# Nanobody substitutions against an archaeal uracil-DNA glycosylase

Target, uracil-DNA glycosylase from Archaea: MVECKWYRVCPIRRFVEEGKIERRWVEEYCLRDFRKCIRFQLEERGISHPDEMLPNGELREELSMRRHI

Starting nanobody, numbered sequentially along its chain: QVQLQESGGGLVQPGGSLRLSCAASGSISSIGLVGWYRQPPGKQREWVATITSLGTTLYADSVKGRFAISRDNAKNTVYLQMNDLKPEDTAVYYCNAYVSRRHSWGQGTQVTVSS

The two are predicted to dock like this:
Amino acid sequence: MVECKWYRVCPIRRFVEEGKIERRWVEEYCLRDFRKCIRFQLEERGISHPDEMLPNGELREELSMRRHI
Amino acid sequence: QVQLQESGGGLVQPGGSLRLSCAASGSISSIGLVGWYRQPPGKQREWVATITSLGTTLYADSVKGRFAISRDNAKNTVYLQMNDLKPEDTAVYYCNAYVSRRHSWGQGTQVTVSS
Repeated sequence: MVECKWYRVCPIRRFVEEGKIERRWVEEYCLRDFRKCIRFQLEERGISHPDEMLPNGELREELSMRRHI
Repeated sequence: QVQLQESGGGLVQPGGSLRLSCAASGSISSIGLVGWYRQPPGKQREWVATITSLGTTLYADSVKGRFAISRDNAKNTVYLQMNDLKPEDTAVYYCNAYVSRRHSWGQGTQVTVSS
């Protein structure tokens, strides 16, 4: 098993465990080809990115915990 | 909250080029991530390219080598140069800015590549 070094703290793992997104995100990226994950690439460069950005760059805004006033 | 407006879309033949613009209502130097997304007919919106505040560029595999994202801070504008366009690039293209933990989306611009 090839595991992304950020896996255990990544929102993607949490969202999968909570059933909010499909398991394939973890299986195809975090535990497989993590270098293609945009989240990994941004993290390696120290660049802040939203929790709701999926490994392929898709934004699932319903996953955001923020509510606007 | 930054406001974004896309422009530059149109009808183009396969192999052609277009340059999309995403004009921001405020300074883009403080925007952490600006990205281009596209929604092909009948499909979900997909990521195309991202440029960071530091100038780093990232691309989806399907557009790598054909598209180039860039920014002009003086004009508060992010560009997507699209070369060697293919019918599968047909979509509404949206820009997104992520700043202060909020997303701003443009209204979209249609790109049609006719075979």

Every structure here is predicted, and every binding outcome is inferred from those structures rather than measured.

## Asn96Trp

The first candidate places Asn96Trp in the binder's CDR3, and the predicted effect is positive. The starting nanobody has no reliable placement on the target, whereas this one settles with Trp96 against target Met53 and Leu59. A broad indole ring plausibly covers these hydrophobic side chains in a way that a small, polar asparagine cannot. This candidate becomes the running best.

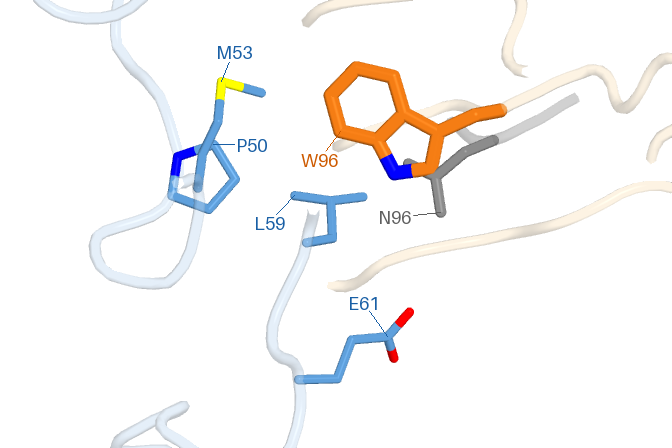
Asn96Trp near target Pro50, Met53, Leu59 and Glu61, with the old side chain in gray, the new one in orange and target residues in blue. Here and below, any dashes link polar atoms that lie close in one sampled model; only those that persist from model to model count as bonds in the text.

## Thr50Val + Trp96Glu + Tyr98Arg

Thr50Val + Trp96Glu + Tyr98Arg has a strongly negative predicted effect. In the running best, binder Thr50 grazes target Ile38, Trp96 covers target Met53 and Leu59, and Tyr98 lies against target His49 and Pro50. The candidate has no dependable pose. Trading aromatic rings for charges on a largely nonpolar surface is a likely cause, though the substitutions cannot be judged separately.

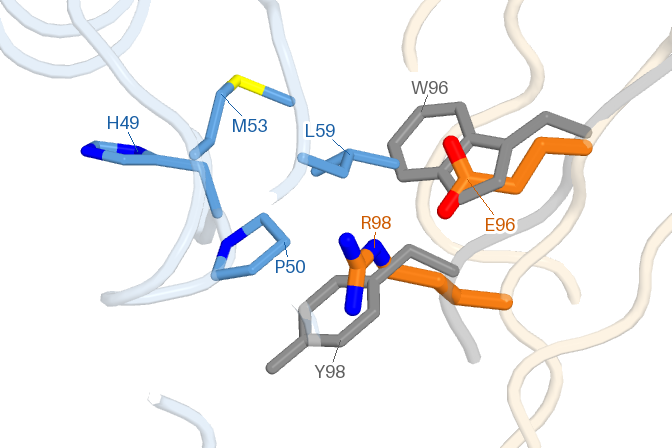
Tyr98Arg and Trp96Glu, laid onto the earlier pose, with target His49, Pro50, Met53 and Leu59.

## Leu33Asn + Thr56Asn + Arg101Phe

For Leu33Asn + Thr56Asn + Arg101Phe, the predicted effect is negative. Binder Leu33, in CDR1, sits among target Leu42, Ile47 and His49, while Thr56, in CDR2, leans on target Arg45. Binder Arg101 has no consistent partner. With the substitutions, the placement becomes uncertain, perhaps because a polar amide at position 33 suits its hydrophobic neighbours poorly.

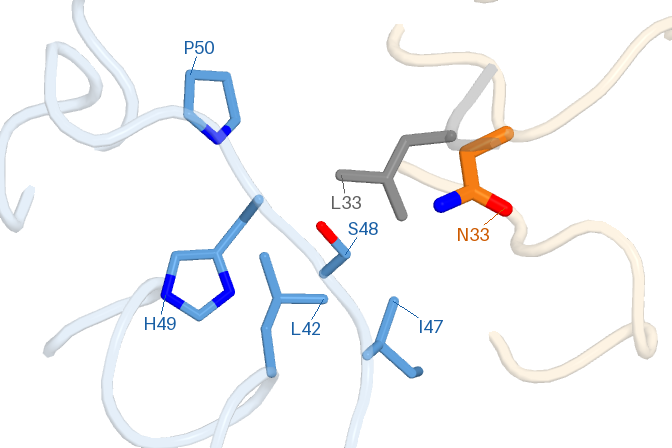
Leu33Asn, overlaid on the earlier pose, with target Leu42, Ile47 and His49.

## Leu33Glu

On its own, Leu33Glu is negative in its predicted effect. The leucine's contacts with target Leu42, Ile47 and His49 give way to a complex that cannot be modelled with confidence. This isolates binder position 33 as sensitive, probably because a carboxylate is costly to remove from water beside nonpolar side chains.

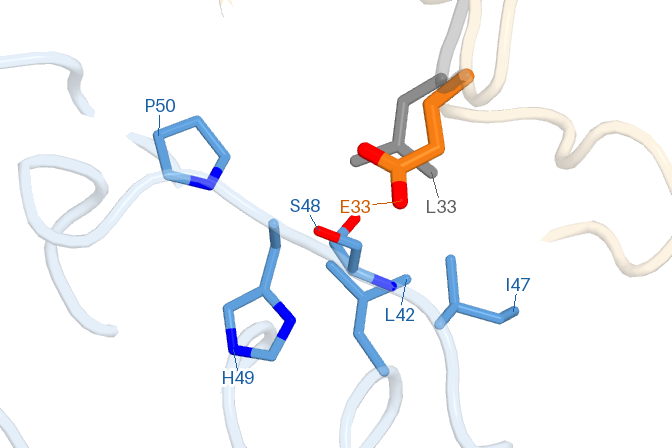
Leu33Glu, set on the earlier pose, beside target Leu42, Ile47 and His49.

## Leu33Ser + Thr52Phe + Leu58Glu + Trp96Met

Combining Leu33Ser + Thr52Phe + Leu58Glu + Trp96Met gives a negative predicted effect. Besides Leu33 and Trp96, this alters the binder's CDR2, where Thr52 meets target Ile47 and Leu58 meets target Gln41 and Leu42. No convincing arrangement remains. Both leucines give way to polar groups and the indole to a flexible chain, so lost hydrophobic packing is a reasonable reading, as is crowding at position 52.

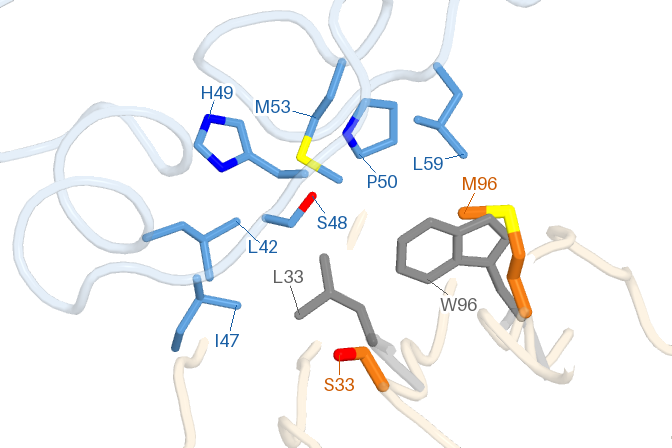
Leu33Ser and Trp96Met, laid onto the earlier pose, with target Leu42, Ile47, His49, Met53 and Leu59.

## Thr52Leu + Tyr98Glu + His103Tyr

The predicted effect of Thr52Leu + Tyr98Glu + His103Tyr is strongly negative. Binder His103, in CDR3, touches target Pro50, Leu59 and Glu61 and hydrogen-bonds to target Glu52. Replacing it, along with the binder residues facing target Ile47, His49 and Pro50, leaves the pose unresolved. Glu98 may hurt both by removing a ring and by bringing negative charge toward an acidic part of the target.

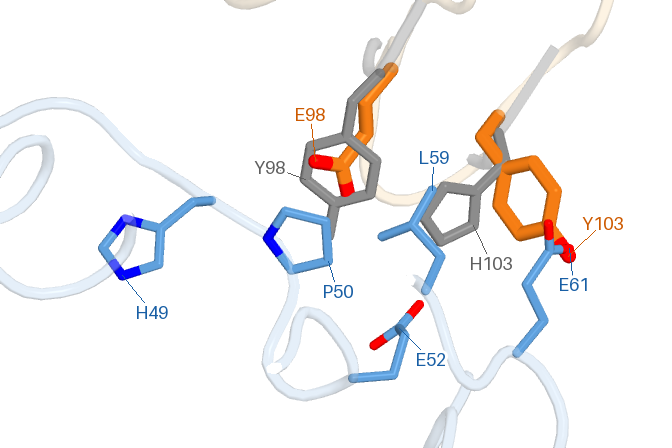
His103Tyr and Tyr98Glu, overlaid on the earlier pose, with target His49, Pro50, Glu52 and Glu61.

## Leu33Trp + Thr56Leu + Tyr98Phe

Leu33Trp + Thr56Leu + Tyr98Phe yields a negative predicted effect. All the new side chains are hydrophobic, yet the binder loses its defined seat along target Leu42, Arg45, Ile47, His49 and Pro50. Tryptophan may be too large for the space Leu33 occupies, although the hydroxyls removed from binder positions 56 and 98 could also matter.

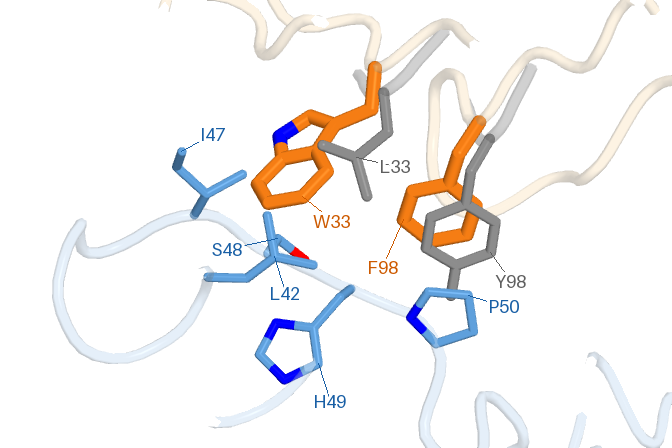
Leu33Trp and Tyr98Phe, set on the earlier pose, with target Leu42, Ile47, His49 and Pro50.

## Thr56Leu + Tyr98Asn + Arg101Phe

With Thr56Leu + Tyr98Asn + Arg101Phe, the predicted effect is negative. The running best holds Thr56 against target Arg45 and Tyr98 against target His49 and Pro50, while this candidate cannot be placed reliably. Asparagine probably offers too little surface to replace the tyrosine ring, but the other substitutions may contribute.

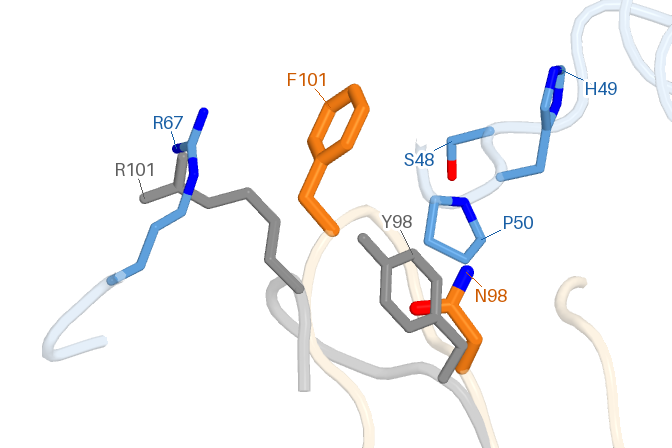
Tyr98Asn and Arg101Phe with target Ser48, His49, Pro50 and Arg67.

## Trp96Phe + Tyr98Val + Arg102Glu

The CDR3 substitutions Trp96Phe + Tyr98Val + Arg102Glu have a negative predicted effect. They shrink the side chains that cover target Met53, Leu59, His49 and Pro50, and the pose becomes doubtful. Binder Arg102 has no lasting target contact, so reduced packing is the more direct explanation, though its charge reversal could act at a distance.

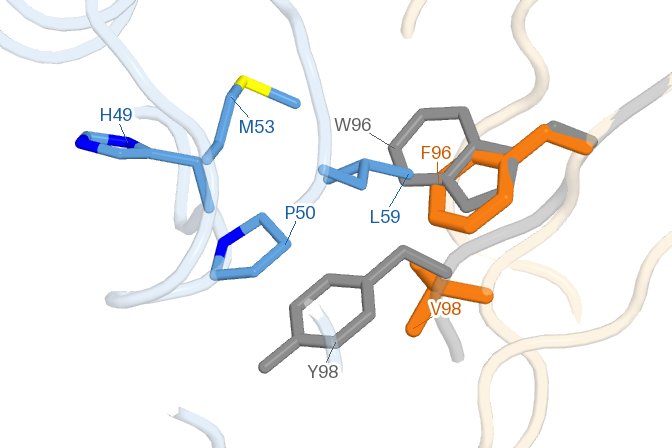
Trp96Phe and Tyr98Val, laid onto the earlier pose, with target His49, Pro50, Met53 and Leu59.

## Leu33Gly + Thr56Ile + Leu58Glu

Leu33Gly + Thr56Ile + Leu58Glu produces a large negative predicted effect. The original binder residues together meet target Gln41, Leu42, Arg45, Ile47 and His49, and their replacements support no trustworthy complex. Glycine removes one leucine side chain and glutamate puts a charge in place of the other, which likely deprives target Leu42 of its nonpolar partners.

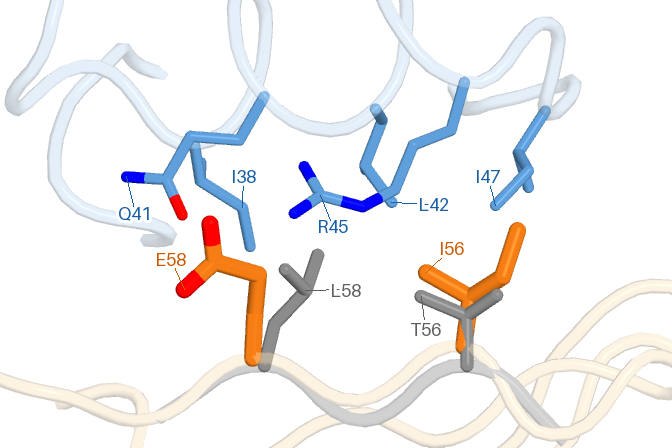
Leu58Glu and Thr56Ile, overlaid on the earlier pose, with target Gln41, Leu42 and Arg45.

## Arg101Lys

Arg101Lys is essentially neutral in its predicted effect. Neither side chain at this CDR3 position engages the target consistently, and the positive charge is preserved, which fits the lack of change. The substitution is not kept, so the running best still carries only Asn96Trp.

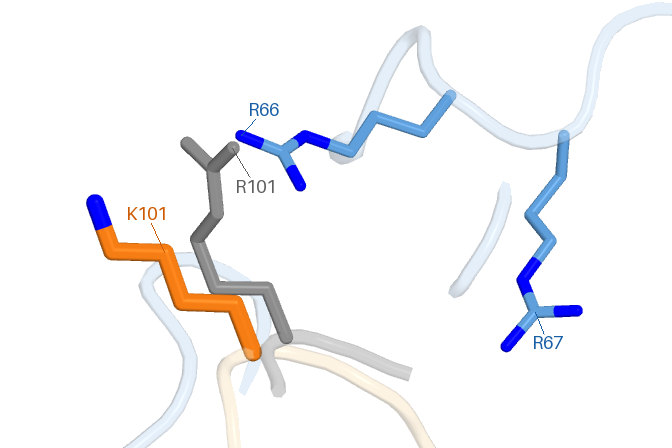
Arg101Lys with target Arg66 and Arg67.

## Leu58Phe + Tyr98Trp + Ser100Asn

For Leu58Phe + Tyr98Trp + Ser100Asn, the predicted effect is positive. Binder Phe58 keeps the leucine's contacts with target Gln41 and Leu42 and also reaches Ile38 on that helix. Binder Trp98 stays against target His49 and Pro50 while adding packing and a hydrogen bond to target Ser48. Position 100 has no steady partner before or after.

Elsewhere, binder Arg45 forms a salt bridge with target Glu61, binder Trp47 meets target Asn56, and Trp96 reaches target Pro50. Packing is lost between binder Tyr37 and target Gly57, and between binder His103 and target Glu61. The larger rings plausibly fill the interface better, though neither can be credited alone. All three substitutions join the running best.

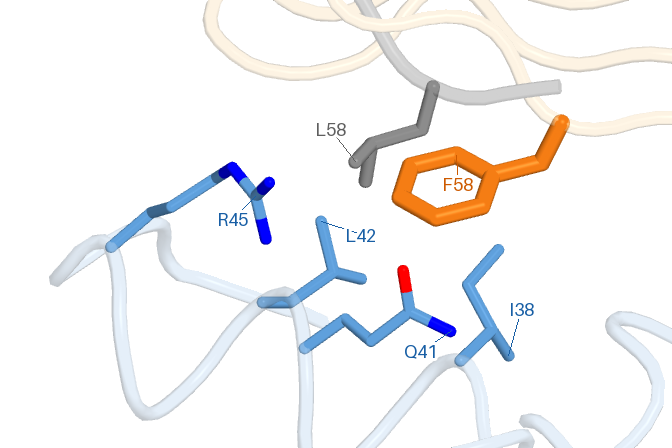
Leu58Phe with target Ile38, Gln41, Leu42 and Arg45.

## Gly32Lys + Thr52Ala + Val99Lys + His103Asn

Gly32Lys + Thr52Ala + Val99Lys + His103Asn has a strongly positive predicted effect. Binder Asn103 gives up the histidine's packing against target Pro50, Glu52 and Leu59, but keeps a hydrogen bond to Glu52 and now both touches and hydrogen-bonds to target Glu61. Binder Ala52 retains the contact with target Ile47. Lys32 brushes target Ser48 where glycine brushed Ile47, and position 99 remains without a regular partner.

Binder Phe58 also gains target Ile47, while Leu33 withdraws from target Leu42 and Ile47 and binder Arg45 loses its salt bridge. A neutral amide donor seems well suited to the target's glutamates, and the lysines may add longer-range attraction, but their shares are unknown. All four substitutions are carried into the running best.

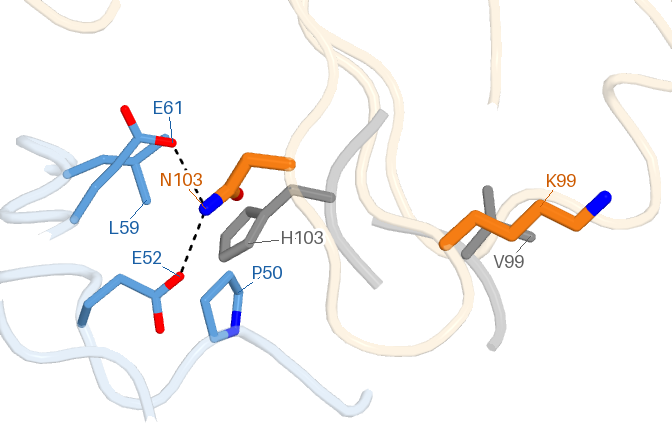
His103Asn and Val99Lys with target Pro50, Glu52, Leu59 and Glu61.

## Leu33Phe + Val34Met + Leu54Thr + Trp98Tyr

The predicted effect of Leu33Phe + Val34Met + Leu54Thr + Trp98Tyr is strongly negative. Binder Leu33 and Trp98 share target His49, with Trp98 also covering Ser48 and Pro50, and the candidate loses this well-defined pose. Tyrosine at 98 is compatible with an earlier pose, so the smaller ring may be only part of the cause. Phe33 could crowd the site, and binder positions 34 and 54, which lack stable target contacts, could affect loop shape.

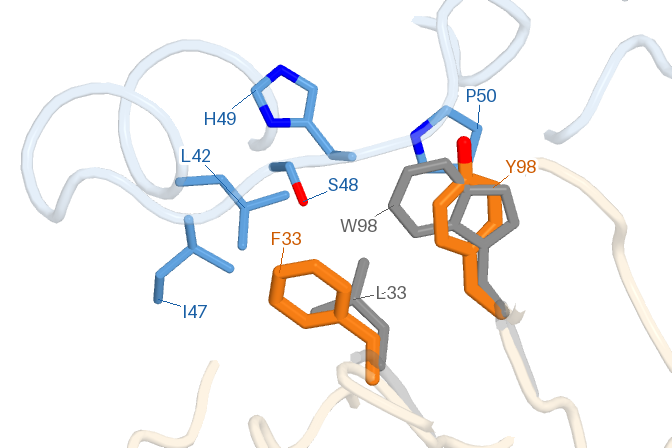
Leu33Phe and Trp98Tyr, set on the earlier pose, with target Ile47, Ser48, His49 and Pro50.

## Asn103Asp

Asn103Asp alone brings a large negative predicted effect. The asparagine's hydrogen bonds to target Glu52 and Glu61 disappear, and the new carboxylate lies close to Glu52. Binder Ala52 and Phe58 slip off target Ile47, and Phe58 also leaves target Arg45.

Several gains do not compensate: Leu33 meets target Leu42, binder Arg45 pairs with target Glu61, and Trp98 hydrogen-bonds to the backbone of target Ser48. Since aspartate is nearly the same shape as asparagine, the result points to charge repulsion and the missing donor.

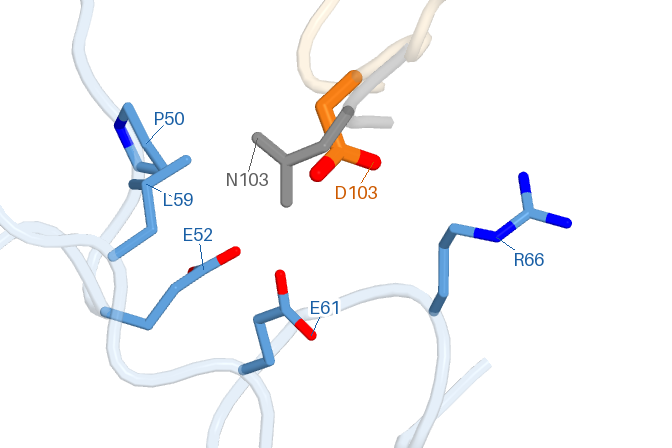
Asn103Asp with target Glu52, Glu61 and Arg66.

## Asn103Glu

With Asn103Glu, the predicted effect is strongly negative. The longer side chain reaches a salt bridge with target Arg66, but it replaces the amide's hydrogen bonds with a like charge near target Glu52 and Glu61. Binder Trp105 loses its hydrogen bond to Glu61, and Ala52 and Phe58 lose target Ile47. Although Leu33 regains target Leu42 and Ile47 and Trp98 hydrogen-bonds to target Ser48, repulsion appears to dominate.

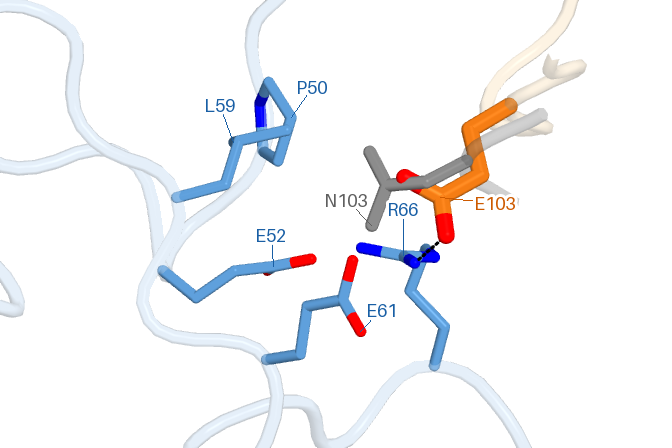
Asn103Glu with target Glu52, Glu61 and Arg66.

## Leu33Lys + Ala52Val + Phe58Trp + Asn103Gly

Leu33Lys + Ala52Val + Phe58Trp + Asn103Gly is strongly negative in its predicted effect. In the running best, Phe58 fits among target Ile38, Gln41, Leu42, Arg45 and Ile47, with Ala52 also against Ile47, so enlarging both may overfill the space. Glycine removes the amide that bonds to the target's glutamates, and lysine puts a charge where Leu33 meets target His49. Any of these could explain why no secure pose emerges.

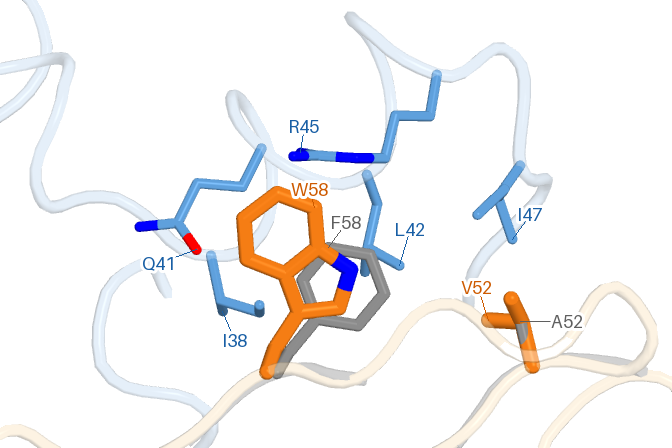
Phe58Trp and Ala52Val, laid onto the earlier pose, with target Ile38, Gln41, Leu42, Arg45 and Ile47.

## Leu33Gln + Phe58Arg + Trp98Leu + Asn103Asp

Together, Leu33Gln + Phe58Arg + Trp98Leu + Asn103Asp have a large negative predicted effect. The binder has no clear placement, and Asn103Asp is already unfavorable by itself. In addition, Arg58 would bring positive charge toward target Arg45 and its hydrophobic neighbours, while Gln33 and Leu98 would probably cover target His49 less well. The running best is unchanged.

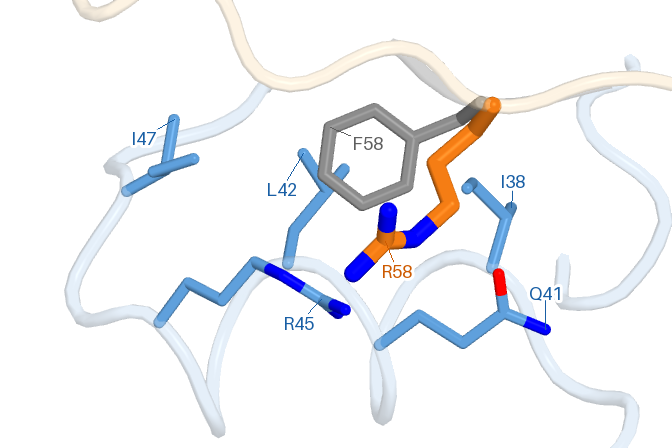
Phe58Arg, overlaid on the earlier pose, with target Ile38, Gln41, Leu42, Arg45 and Ile47.

## The resulting design

The best design overall carries Gly32Lys + Thr52Ala + Leu58Phe + Asn96Trp + Tyr98Trp + Val99Lys + Ser100Asn + His103Asn. Relative to the start, the predicted effect is strongly positive, and the interface is modelled with moderate confidence.

Final sequence: QVQLQESGGGLVQPGGSLRLSCAASGSISSIKLVGWYRQPPGKQREWVATIASLGTTFYADSVKGRFAISRDNAKNTVYLQMNDLKPEDTAVYYCWAWKNRRNSWGQGTQVTVSS

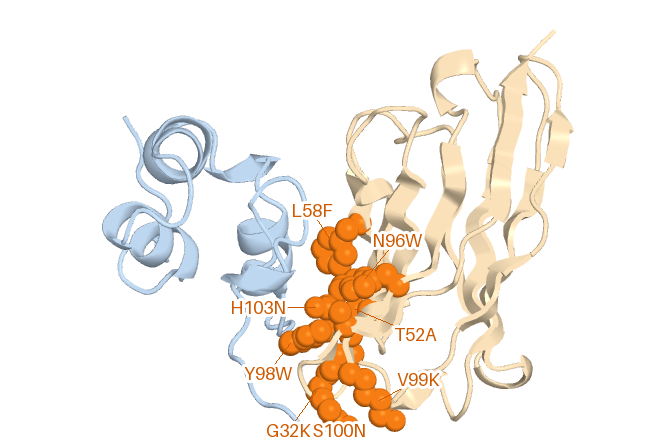
The final complex, with the target in pale blue, the binder in pale orange and side chains that differ from the start as orange spheres.

## What the predictions favor for this target

The predictions favor aromatic side chains at binder positions 96, 98 and 58. Trp96, whose benefit is seen in isolation, covers target Met53 and Leu59. Trp98 lies along target Ser48, His49 and Pro50, and Phe58 fits between target Ile47 and the helix bearing Ile38, Gln41, Leu42 and Arg45. At binder position 103, they favor a neutral hydrogen-bond donor, asparagine, facing target Glu52 and Glu61.

Smaller binder residues complete the surface: Leu33 against target His49, Ala52 against target Ile47 and Thr56 against target Arg45. The framework also takes part, though its contact residues are never varied. Its Tyr37 meets target Leu59 and hydrogen-bonds to the Gly57 backbone, Trp47 rests on target Ile38 and Gly57, and Trp105 touches target Leu59 and hydrogen-bonds to Glu61.

The clearest thing to avoid is an acidic residue at binder position 103 or 33, since each lowers predicted binding on its own. Combined substitutions also argue, less directly, against shrinking or charging positions 96 and 98, charging position 58, and replacing Leu33 or Thr56. Overall, the predictions favor well-fitted rings on the target's nonpolar patches and an uncharged donor at its acidic edge.